# Side-chain replacements in a minibinder against a TetR-type domain

A helical protein surface that mixes aromatic and aliphatic side chains with charged ones poses a problem of fit: a binder must cover the nonpolar groups closely without stranding polar groups away from water. Here that surface belongs to a TetR C-terminal (Firmicutes type) domain-containing transcriptional regulator from *Bombilactobacillus bombi*. The starting minibinder has 68 residues and meets it with two helices and the loop between them. All structures and binding outcomes below come from computational prediction, not from measurement.

Target sequence: MTTVATTAYLIQKLRELLSQPQGYNLTIKELTAYSAMSRSTIYRNFPAGMQDLCLEMLHQDLQRLLQQKLNSWPQLIEYSISYIVHHRICCLNVYQLLVNQKQQFYLLEMLKQFLLTYIDKQDYGPYFKIFLNKYPYELDFMVAGILYNLMDWFDSQLQAKPEVIIKKLNCGFEMFLFHFNNDTMQ

Starting binder sequence: MTAREQEEAVLSFEAVFEFFFGRDPDDDGPPSSPYISPEAVRFFRRILRRMRRRHRRLLREERAAARA

This is the structural model for those sequences.
């Protein structure tokens, strides 16, 4: 089995285990037993163990999101929130594993790189980058706001209805208006 | 501010508009999402019209200055 095939197999087995109610305490020992892969094979592919496995699974999810034909911020949000709702158990378990391993701040950089890659794929991308160069901290604030609201929602066990979180995440565009509105008023 | 600087501001605003609303600012089609208010779209378009008027004014002023 190739390294690519082994990685894909292990991530699929991880998703299956994380879809169980007790997945928040998943261990490498449990993954070896379920996948029939040795600890040696797992650590060869994922040197930091569960930490690397969870981050790779999230990276694959973000790459899959990039492959969707989503043409706007509301479509990105709606697709992502719908995914979380339909995979509630797995998403809650992954979140808890990340929090327990103190990995949640890596999500800031992952989300920022995702958005930059998404913008780069758009025909308007070069001109959006002009805005980002002029206001270099705006993307950081946007990413922090997204992550905070998602973590708040996850901490409540996804209690708020999807419409509420979607509305919260769509409010970020008003900050961008401030910069343009002030320029035109001068 | 130069006409070139204002042109870049207009193009960057159009890019931000397209990112958030999923369509060209000049496209009068229906909203791309029920979570986008028509009022927000109208407000963005009002700003864009003002930015485009400023750009045209700066071009005229620079052409007049160049002929002097």
């Amino acid at each position: 089995m190739t390294t690519v095939a082994t990685t894909a197999y292990l991530i699929q087995k991880l998703r299956e285990l994380l879809s169980q109610p007790q997945g928040y305490n998943l261990t490498i020992k449990e993954l070896t037993a379920y996948s029939a892969m040795s600890r040696s094979t797992i650590y060869r592919n994922f040197p930091a163990g569960m930490q690397d496995l969870c981050l790779e699974m999230l990276h694959q999810d973000l790459q899959r999101l990039l492959q969707q034909k989503l043409n706007s911020w509301p479509q990105l949000i709606e697709y992502s929130i719908s995914y979380i709702v339909h995979h509630r158990i797995c998403c809650l378990n992954v979140y808890q594993l990340l929090v327990n391993q103190k990995q949640q701040f890596y999500l800031l950089e992952m989300l920022k790189q995702f958005l930059l890659t998404y913008i780069d794929k758009q025909d308007y991308g070069p001109y959006f980058k002009i805005f980002l160069n002029k206001y270099p901290y705006e993307l950081d604030f946007m990413v922090a706001g997204i992550l905070y609201n998602l973590m708040d929602w996850f901490d409540s066990q996804l209690q708020a209805k999807p419409e509420v979180i979607i509305k919260k995440l769509n409010c970020g565009f008003e900050m961008f208006l401030f910069h343009f509105n002030n320029d035109t008023m001068q | 501010m130069t006409a070139r600087e204002q042109e870049e501001a207009v193009l960057s605003f159009e890019a931000v508009f397209e990112f958030f609303f999923g369509r060209d600012p000049d496209d009068d089609g229906p909203p791309s999402s029920p979570y986008i208010s028509p009022e927000a779209v109208r407000f963005f378009r009002r700003i864009l019209r003002r930015m485009r008027r400023r750009h045209r004014r700066l071009l005229r002023e620079e052409r007049a200055a160049a002929r002097a």

Replacements are always in the binder. Each mutant is built on and compared with the baseline, the best design up to that point.

## 1. Positions 18, 20, 32 and 47

Glu18Arg/Phe20Tyr/Ser32Ala/Ile47Glu is a far poorer predicted binder than the starting design. It has no reliably modelled placement, so its contacts are unknown. In the baseline, Glu18 lies against target Tyr124, Ser32 grazes Ser72, Phe20 sits among Trp73, Met142, Phe173 and Phe176, and Ile47 rests on Leu177. Adding a hydroxyl and a carboxylate to the last two, nonpolar sites may be costly, but no replacement can be singled out.

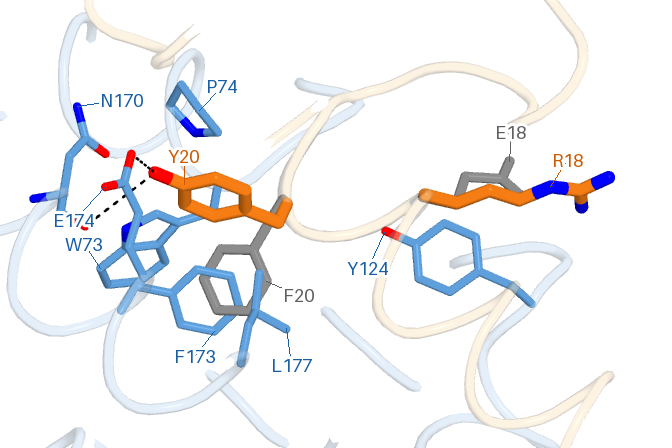
Phe20Tyr and Glu18Arg with target Trp73, Tyr124 and Phe173, showing old side chains in gray, new ones in orange and target residues in blue. Only one of the repeated predictions is pictured each time, with dashes for its possible hydrogen bonds; some don't hold up in repeat predictions, and the text doesn't count them.

## 2. Positions 40 and 44

Ala40Leu/Phe44Trp leaves predicted affinity essentially unchanged, and neither replacement is kept. On the second helix, Ala40 and Phe44 both pack against target Phe173, and the larger residues both give up that contact. Leu40 only brushes target Glu174 and Leu177, while Trp44 retains Leu177. The added bulk appears to find little new surface.

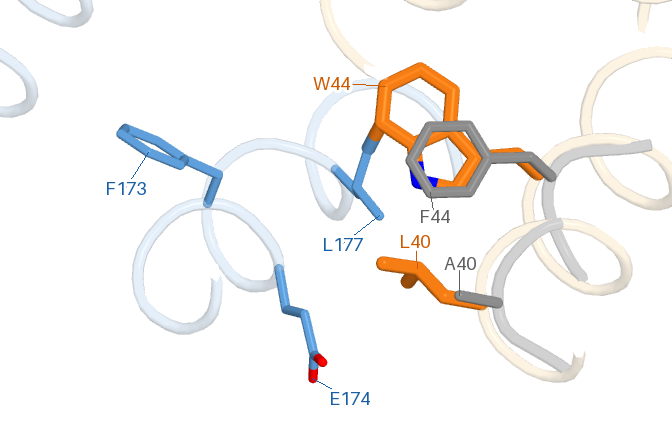
Phe44Trp and Ala40Leu beside target Phe173, Glu174 and Leu177.

## 3. Positions 16 and 47

With Val16Met/Ile47Glu, predicted affinity is lower, and the starting design stays. Met16, on the first helix, meets the same target rings as valine: Phe128, Phe131, Phe176 and Phe180. Glu47 trades target Leu177 for Asn181. Binder Phe19 also loses target Met142, and binder Arg54 loses its hydrogen bond to the target Asp183 backbone. The carboxylate is the likelier liability, being a poor partner for leucine.

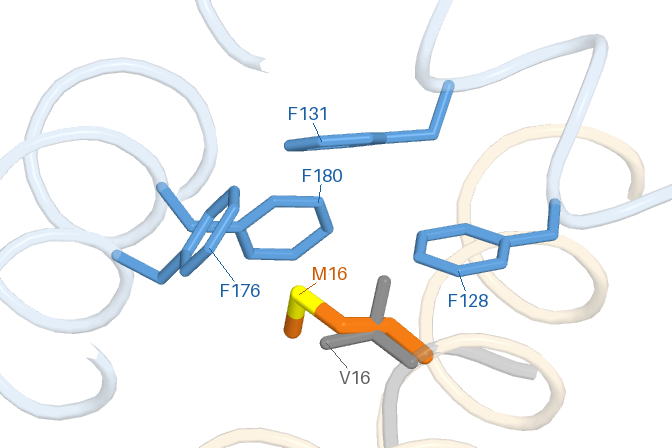
Val16Met among target Phe128, Phe131, Phe176 and Phe180.

## 4. Positions 13 and 50

Predicted affinity is much lower for Phe13Trp/Arg50His, which is discarded. In the baseline, Phe13 packs against target Phe180, and Arg50 just reaches Asn181 and Thr184. The indole may be too large, or histidine too short, but the model finds no dependable binding arrangement in which to check either idea.

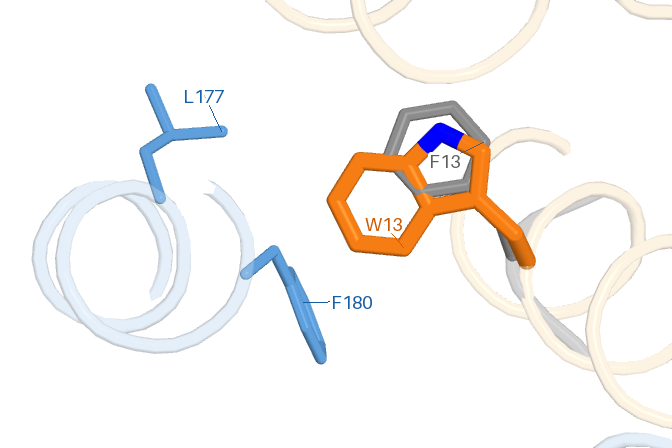
Phe13Trp next to target Leu177 and Phe180.

## 5. Positions 12, 16, 18 and 21

Ser12Val/Val16Met/Glu18Ile/Phe21Leu is a better predicted binder and becomes the baseline. Ser12 only skims target Tyr127, Ile130, Phe131 and Phe180, whereas Val12 packs against them. Met16 and Ile18 keep their predecessors' partners, and position 21 remains marginal, moving from target Ser72 and Phe173 to Pro74. Binder Phe13 gains target Leu177, and binder Phe20 exchanges Trp73 for Phe128. Nonpolar groups at 12 and 18 plausibly suit their aromatic surroundings, though the gain belongs to the set as a whole.

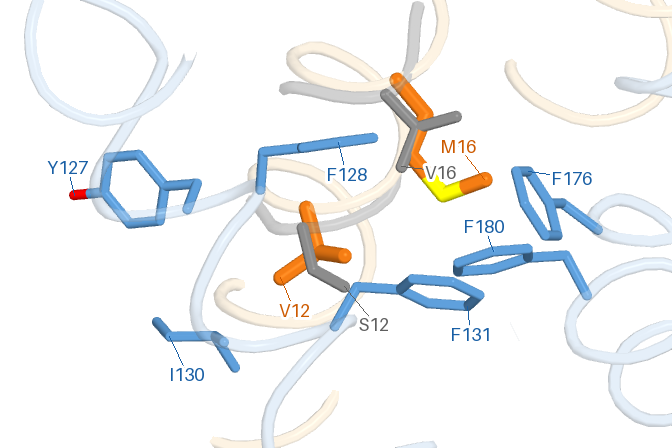
Val16Met and Ser12Val with target Tyr127, Phe128, Ile130, Phe131 and Phe180.

## 6. Positions 8, 21, 33 and 35

Glu8Tyr/Leu21Tyr/Ser33Ala/Tyr35Phe has far lower predicted affinity and is dropped. In the loop, Ala33 cannot make the serine's hydrogen bond to target Glu78. Phe35 keeps target Ile166 but leaves Glu78, Glu163 and Lys167 for Pro74 and Asn170. On the first helix, position 8 shifts from target Ile130 to Tyr127, and Tyr21 gains a hydrogen bond to Glu174 and packing with Leu177. These new contacts may not repay the loss of both loop hydroxyls beside a charged patch.

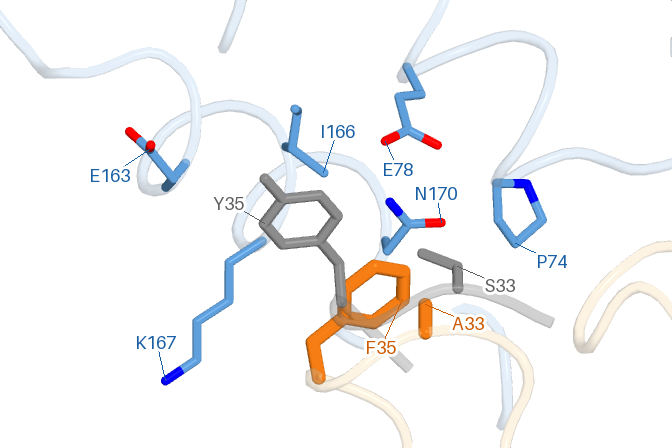
Tyr35Phe and Ser33Ala near target Pro74, Glu78, Glu163, Ile166 and Lys167.

## 7. Position 35

Tyr35Arg alone gives a much poorer predicted binder, so tyrosine stays. Arginine keeps target Glu163 and Ile166 but loses Glu78 and Lys167, and binder Phe43 and Ile47 come away from target Leu177. Although the nearby glutamates might seem to invite a positive charge, no salt bridge appears. A flat ring with a polar tip probably spans this mixed patch better than a flexible cation.

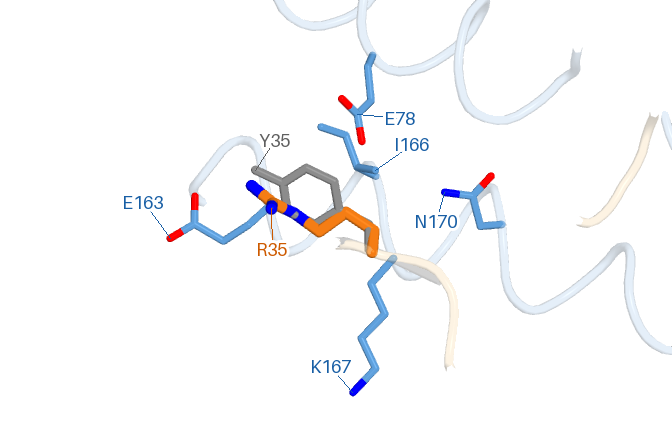
Tyr35Arg with target Glu78, Glu163, Ile166 and Lys167.

## 8. Position 16

The reversion Met16Val is about as good a predicted binder as the baseline, which retains methionine. Valine still meets target Phe128, Phe131 and Phe180 but falls short of Phe176, and binder Ile47 loses target Leu177. The tie suggests that mutant 5 owes its gain to its other replacements, and it strengthens the case against Glu47 in mutant 3.

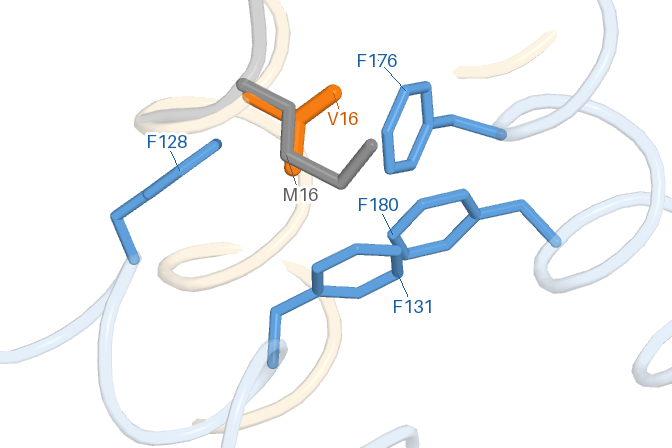
Met16Val facing target Phe128, Phe131, Phe176 and Phe180.

## 9. Positions 17 and 40

Predicted affinity is higher with Phe17Gly/Ala40Leu, and both replacements are carried forward. Neither residue at 17, on the first helix, has a lasting target contact. Leu40 keeps target Phe173, unlike in mutant 2, and adds Glu174. Binder Met16 also reaches Phe173, while Phe44 loses target Leu177. Leucine may fit better in this setting, or removing the ring at 17 may let the helices settle differently; the effects are not separated.

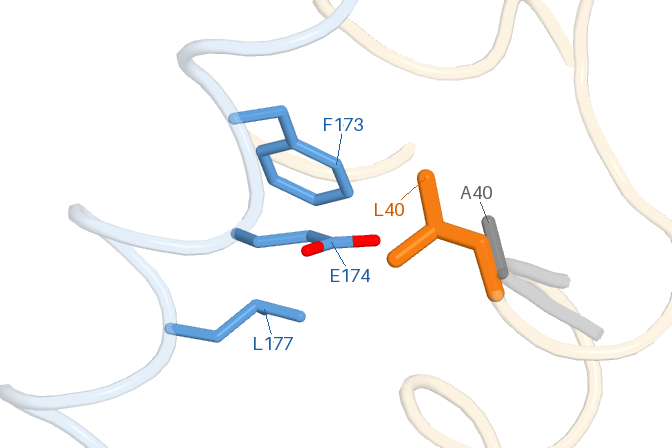
Ala40Leu beside target Phe173, Glu174 and Leu177.

## 10. Position 35

Tyr35Ile is a poorer predicted binder and is not adopted. Isoleucine holds target Ile166 and takes up Asn170, which the neighbouring binder Ile36 loses, but it misses Glu78, Glu163 and Lys167. Phenylalanine shows a similar pattern in mutant 6, suggesting that hydrophobicity alone does not supply tyrosine's reach toward the charged residues.

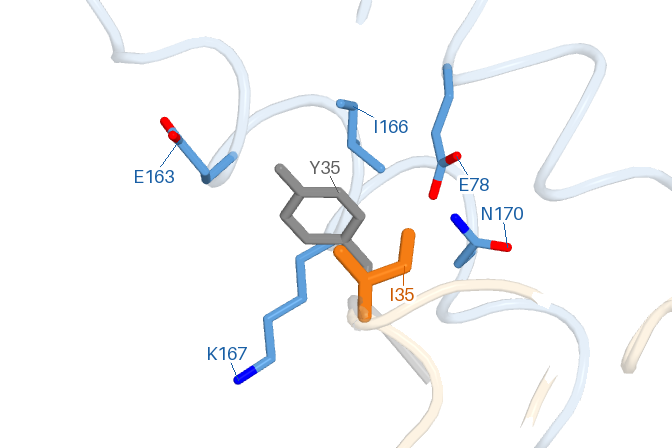
Tyr35Ile with target Glu78, Glu163, Ile166, Lys167 and Asn170.

## 11. Positions 8 and 12

Glu8Thr/Val12Trp has higher predicted affinity and becomes the baseline. Thr8 touches target Ile130, as glutamate does. Trp12 retains all of valine's partners and extends to target Lys134 and Tyr135, so the broad indole seems to cover surface that a small side chain leaves open. On the second helix, Phe43 gains target Phe178, Phe44 regains Leu177, and Arg50 forms a hydrogen bond to Thr184. Meanwhile, binder Met16 loses target Phe180 and binder Phe20 loses Phe176.

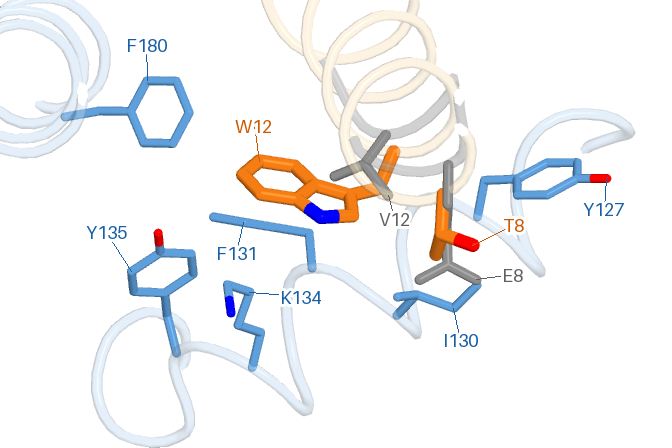
Val12Trp and Glu8Thr with target Tyr127, Ile130, Phe131, Lys134, Tyr135 and Phe180.

## 12. Position 16

Met16Ile on its own makes a better predicted binder and is kept. Both residues pack against target Phe128, Phe131, Phe173 and Phe176, so the contacts do not explain the gain. Isoleucine may combine methionine's bulk with valine's rigidity, filling the site at a smaller cost in side-chain freedom.

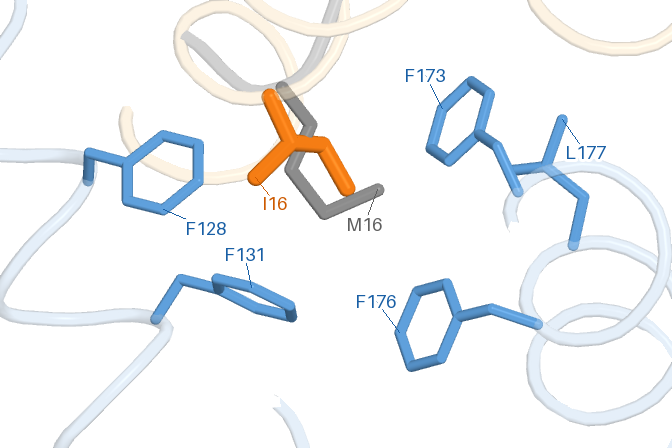
Met16Ile among target Phe128, Phe131, Phe173 and Phe176.

## 13. Positions 11, 12, 16 and 43

For Leu11Tyr/Trp12Ile/Ile16Tyr/Phe43Ile, predicted affinity is far lower, and the baseline stands. Tyr11 keeps leucine's contact with target Tyr127, and Tyr16 adds Phe180 and a hydrogen bond to the Phe173 backbone. However, Ile12 cannot reach target Lys134 or Tyr135. Ile43 only grazes target Leu177, where phenylalanine packs against Leu177, Phe178 and Asn181. Binder Phe44 and Ile47 lose Leu177 too. Removing large rings from both helices probably outweighs the additions, though crowding by Tyr16 is also possible.

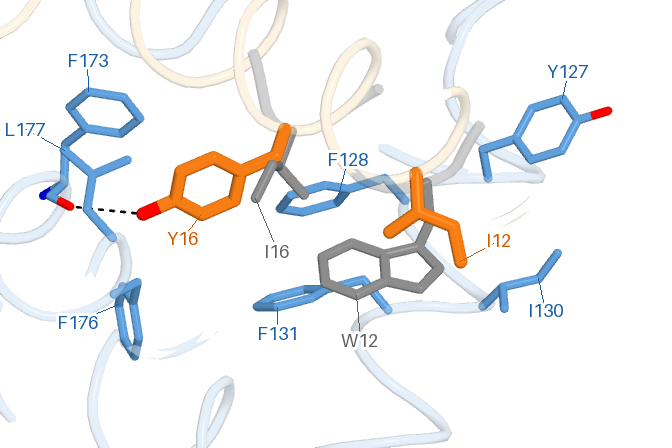
Ile16Tyr and Trp12Ile with target Tyr127, Phe128, Phe131, Phe173 and Phe176.

## 14. Positions 16 and 44

Ile16Met/Phe44Trp is a poorer predicted binder, and neither replacement is retained. Met16 has the same partners as isoleucine. Trp44 again keeps target Leu177 but loses Phe173, and binder Phe20 loses target Trp73. Undoing the replacement of mutant 12 could account for the decline, so a separate cost of tryptophan remains uncertain.

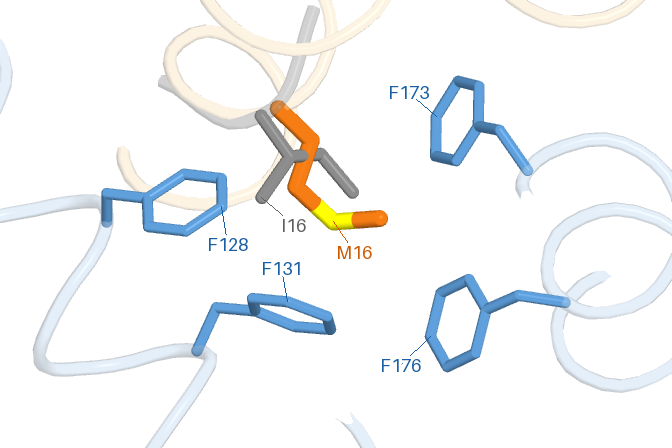
Ile16Met facing target Phe128, Phe131, Phe173 and Phe176.

## 15. Positions 12 and 16

Trp12Val/Ile16Met has much lower predicted affinity and is set aside. Val12 gives up target Lys134 and Tyr135, and Met16 shifts from Phe173 to Phe180. Binder Thr8, Phe20 and Phe43 lose target Ile130, Trp73 and Phe178, respectively. The decline exceeds that of mutant 14, which also carries Met16, pointing to the missing indole as a major cause.

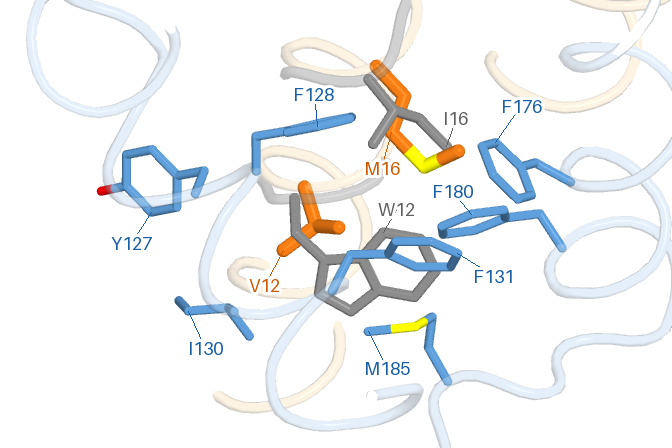
Trp12Val and Ile16Met with target Tyr127, Phe128, Ile130, Phe131 and Phe180.

## 16. Positions 6 and 12

Gln6Met/Trp12Val is a far poorer predicted binder, leaving the baseline in place. Position 6, early in the first helix, makes no persistent target contact with either residue. Val12 again loses target Lys134 and Tyr135, and binder Thr8 and Phe43 again lose Ile130 and Phe178. Because Ile16 is present here, this mutant offers the clearest, though not fully isolated, evidence for the value of Trp12.

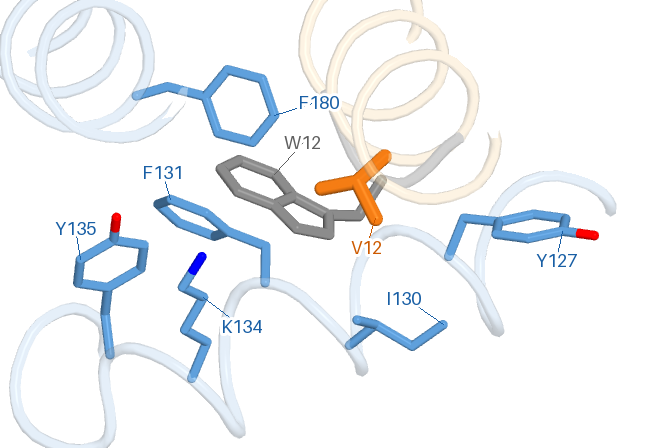
Trp12Val beside target Tyr127, Ile130, Phe131, Lys134, Tyr135 and Phe180.

## The final design

The best design is mutant 12, which differs from the start by Glu8Thr/Ser12Trp/Val16Ile/Phe17Gly/Glu18Ile/Phe21Leu/Ala40Leu. Its predicted affinity is far higher than that of the starting design, and its interface is modelled with confidence.

Final binder sequence: MTAREQETAVLWFEAIGIFFLGRDPDDDGPPSSPYISPELVRFFRRILRRMRRRHRRLLREERAAARA

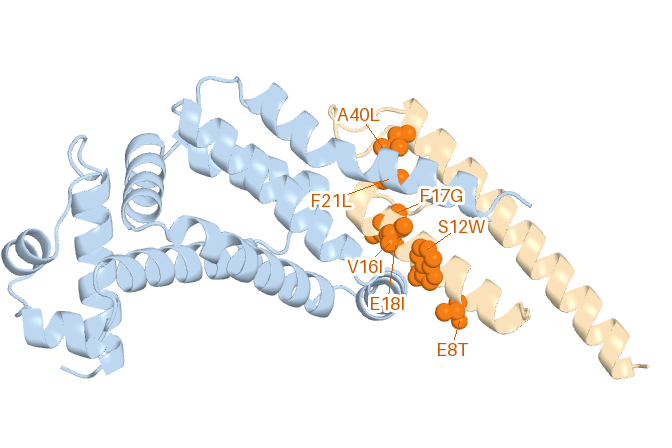
The whole final complex, with the target in pale blue, the binder in pale orange and side chains that differ from the start as orange spheres.

## What the predictions favor

On the binder's first helix, the predictions favor tryptophan at 12, reaching from target Tyr127 and Phe180 to Lys134 and Tyr135, and isoleucine at 16 within the target's phenylalanine cluster. Binder Phe13, Phe19 and Phe20 complete this nonpolar face, although their individual contributions are untested. Phe19 also makes a backbone hydrogen bond with target Trp73.

In the loop, the preferred residue at 35 is tyrosine, lying across target Ile166 and its charged neighbours, while binder Ser33 donates a hydrogen bond to target Glu78. On the second helix, nonpolar Leu40, Phe43, Phe44 and Ile47 cover the target stretch from Phe173 to Asn181. Binder Arg50 and Arg54 supply hydrogen bonds at the edge, around target Thr184.

The predictions argue most directly against arginine or isoleucine at 35, and against methionine in place of Ile16. Evidence from combined replacements also discourages a smaller side chain at 12, a carboxylate at 47 and removal of the loop hydroxyls. Extra bulk is not a general remedy, since no mutant with tryptophan at 13 or 44, or tyrosine at 16, is a better predicted binder than its baseline.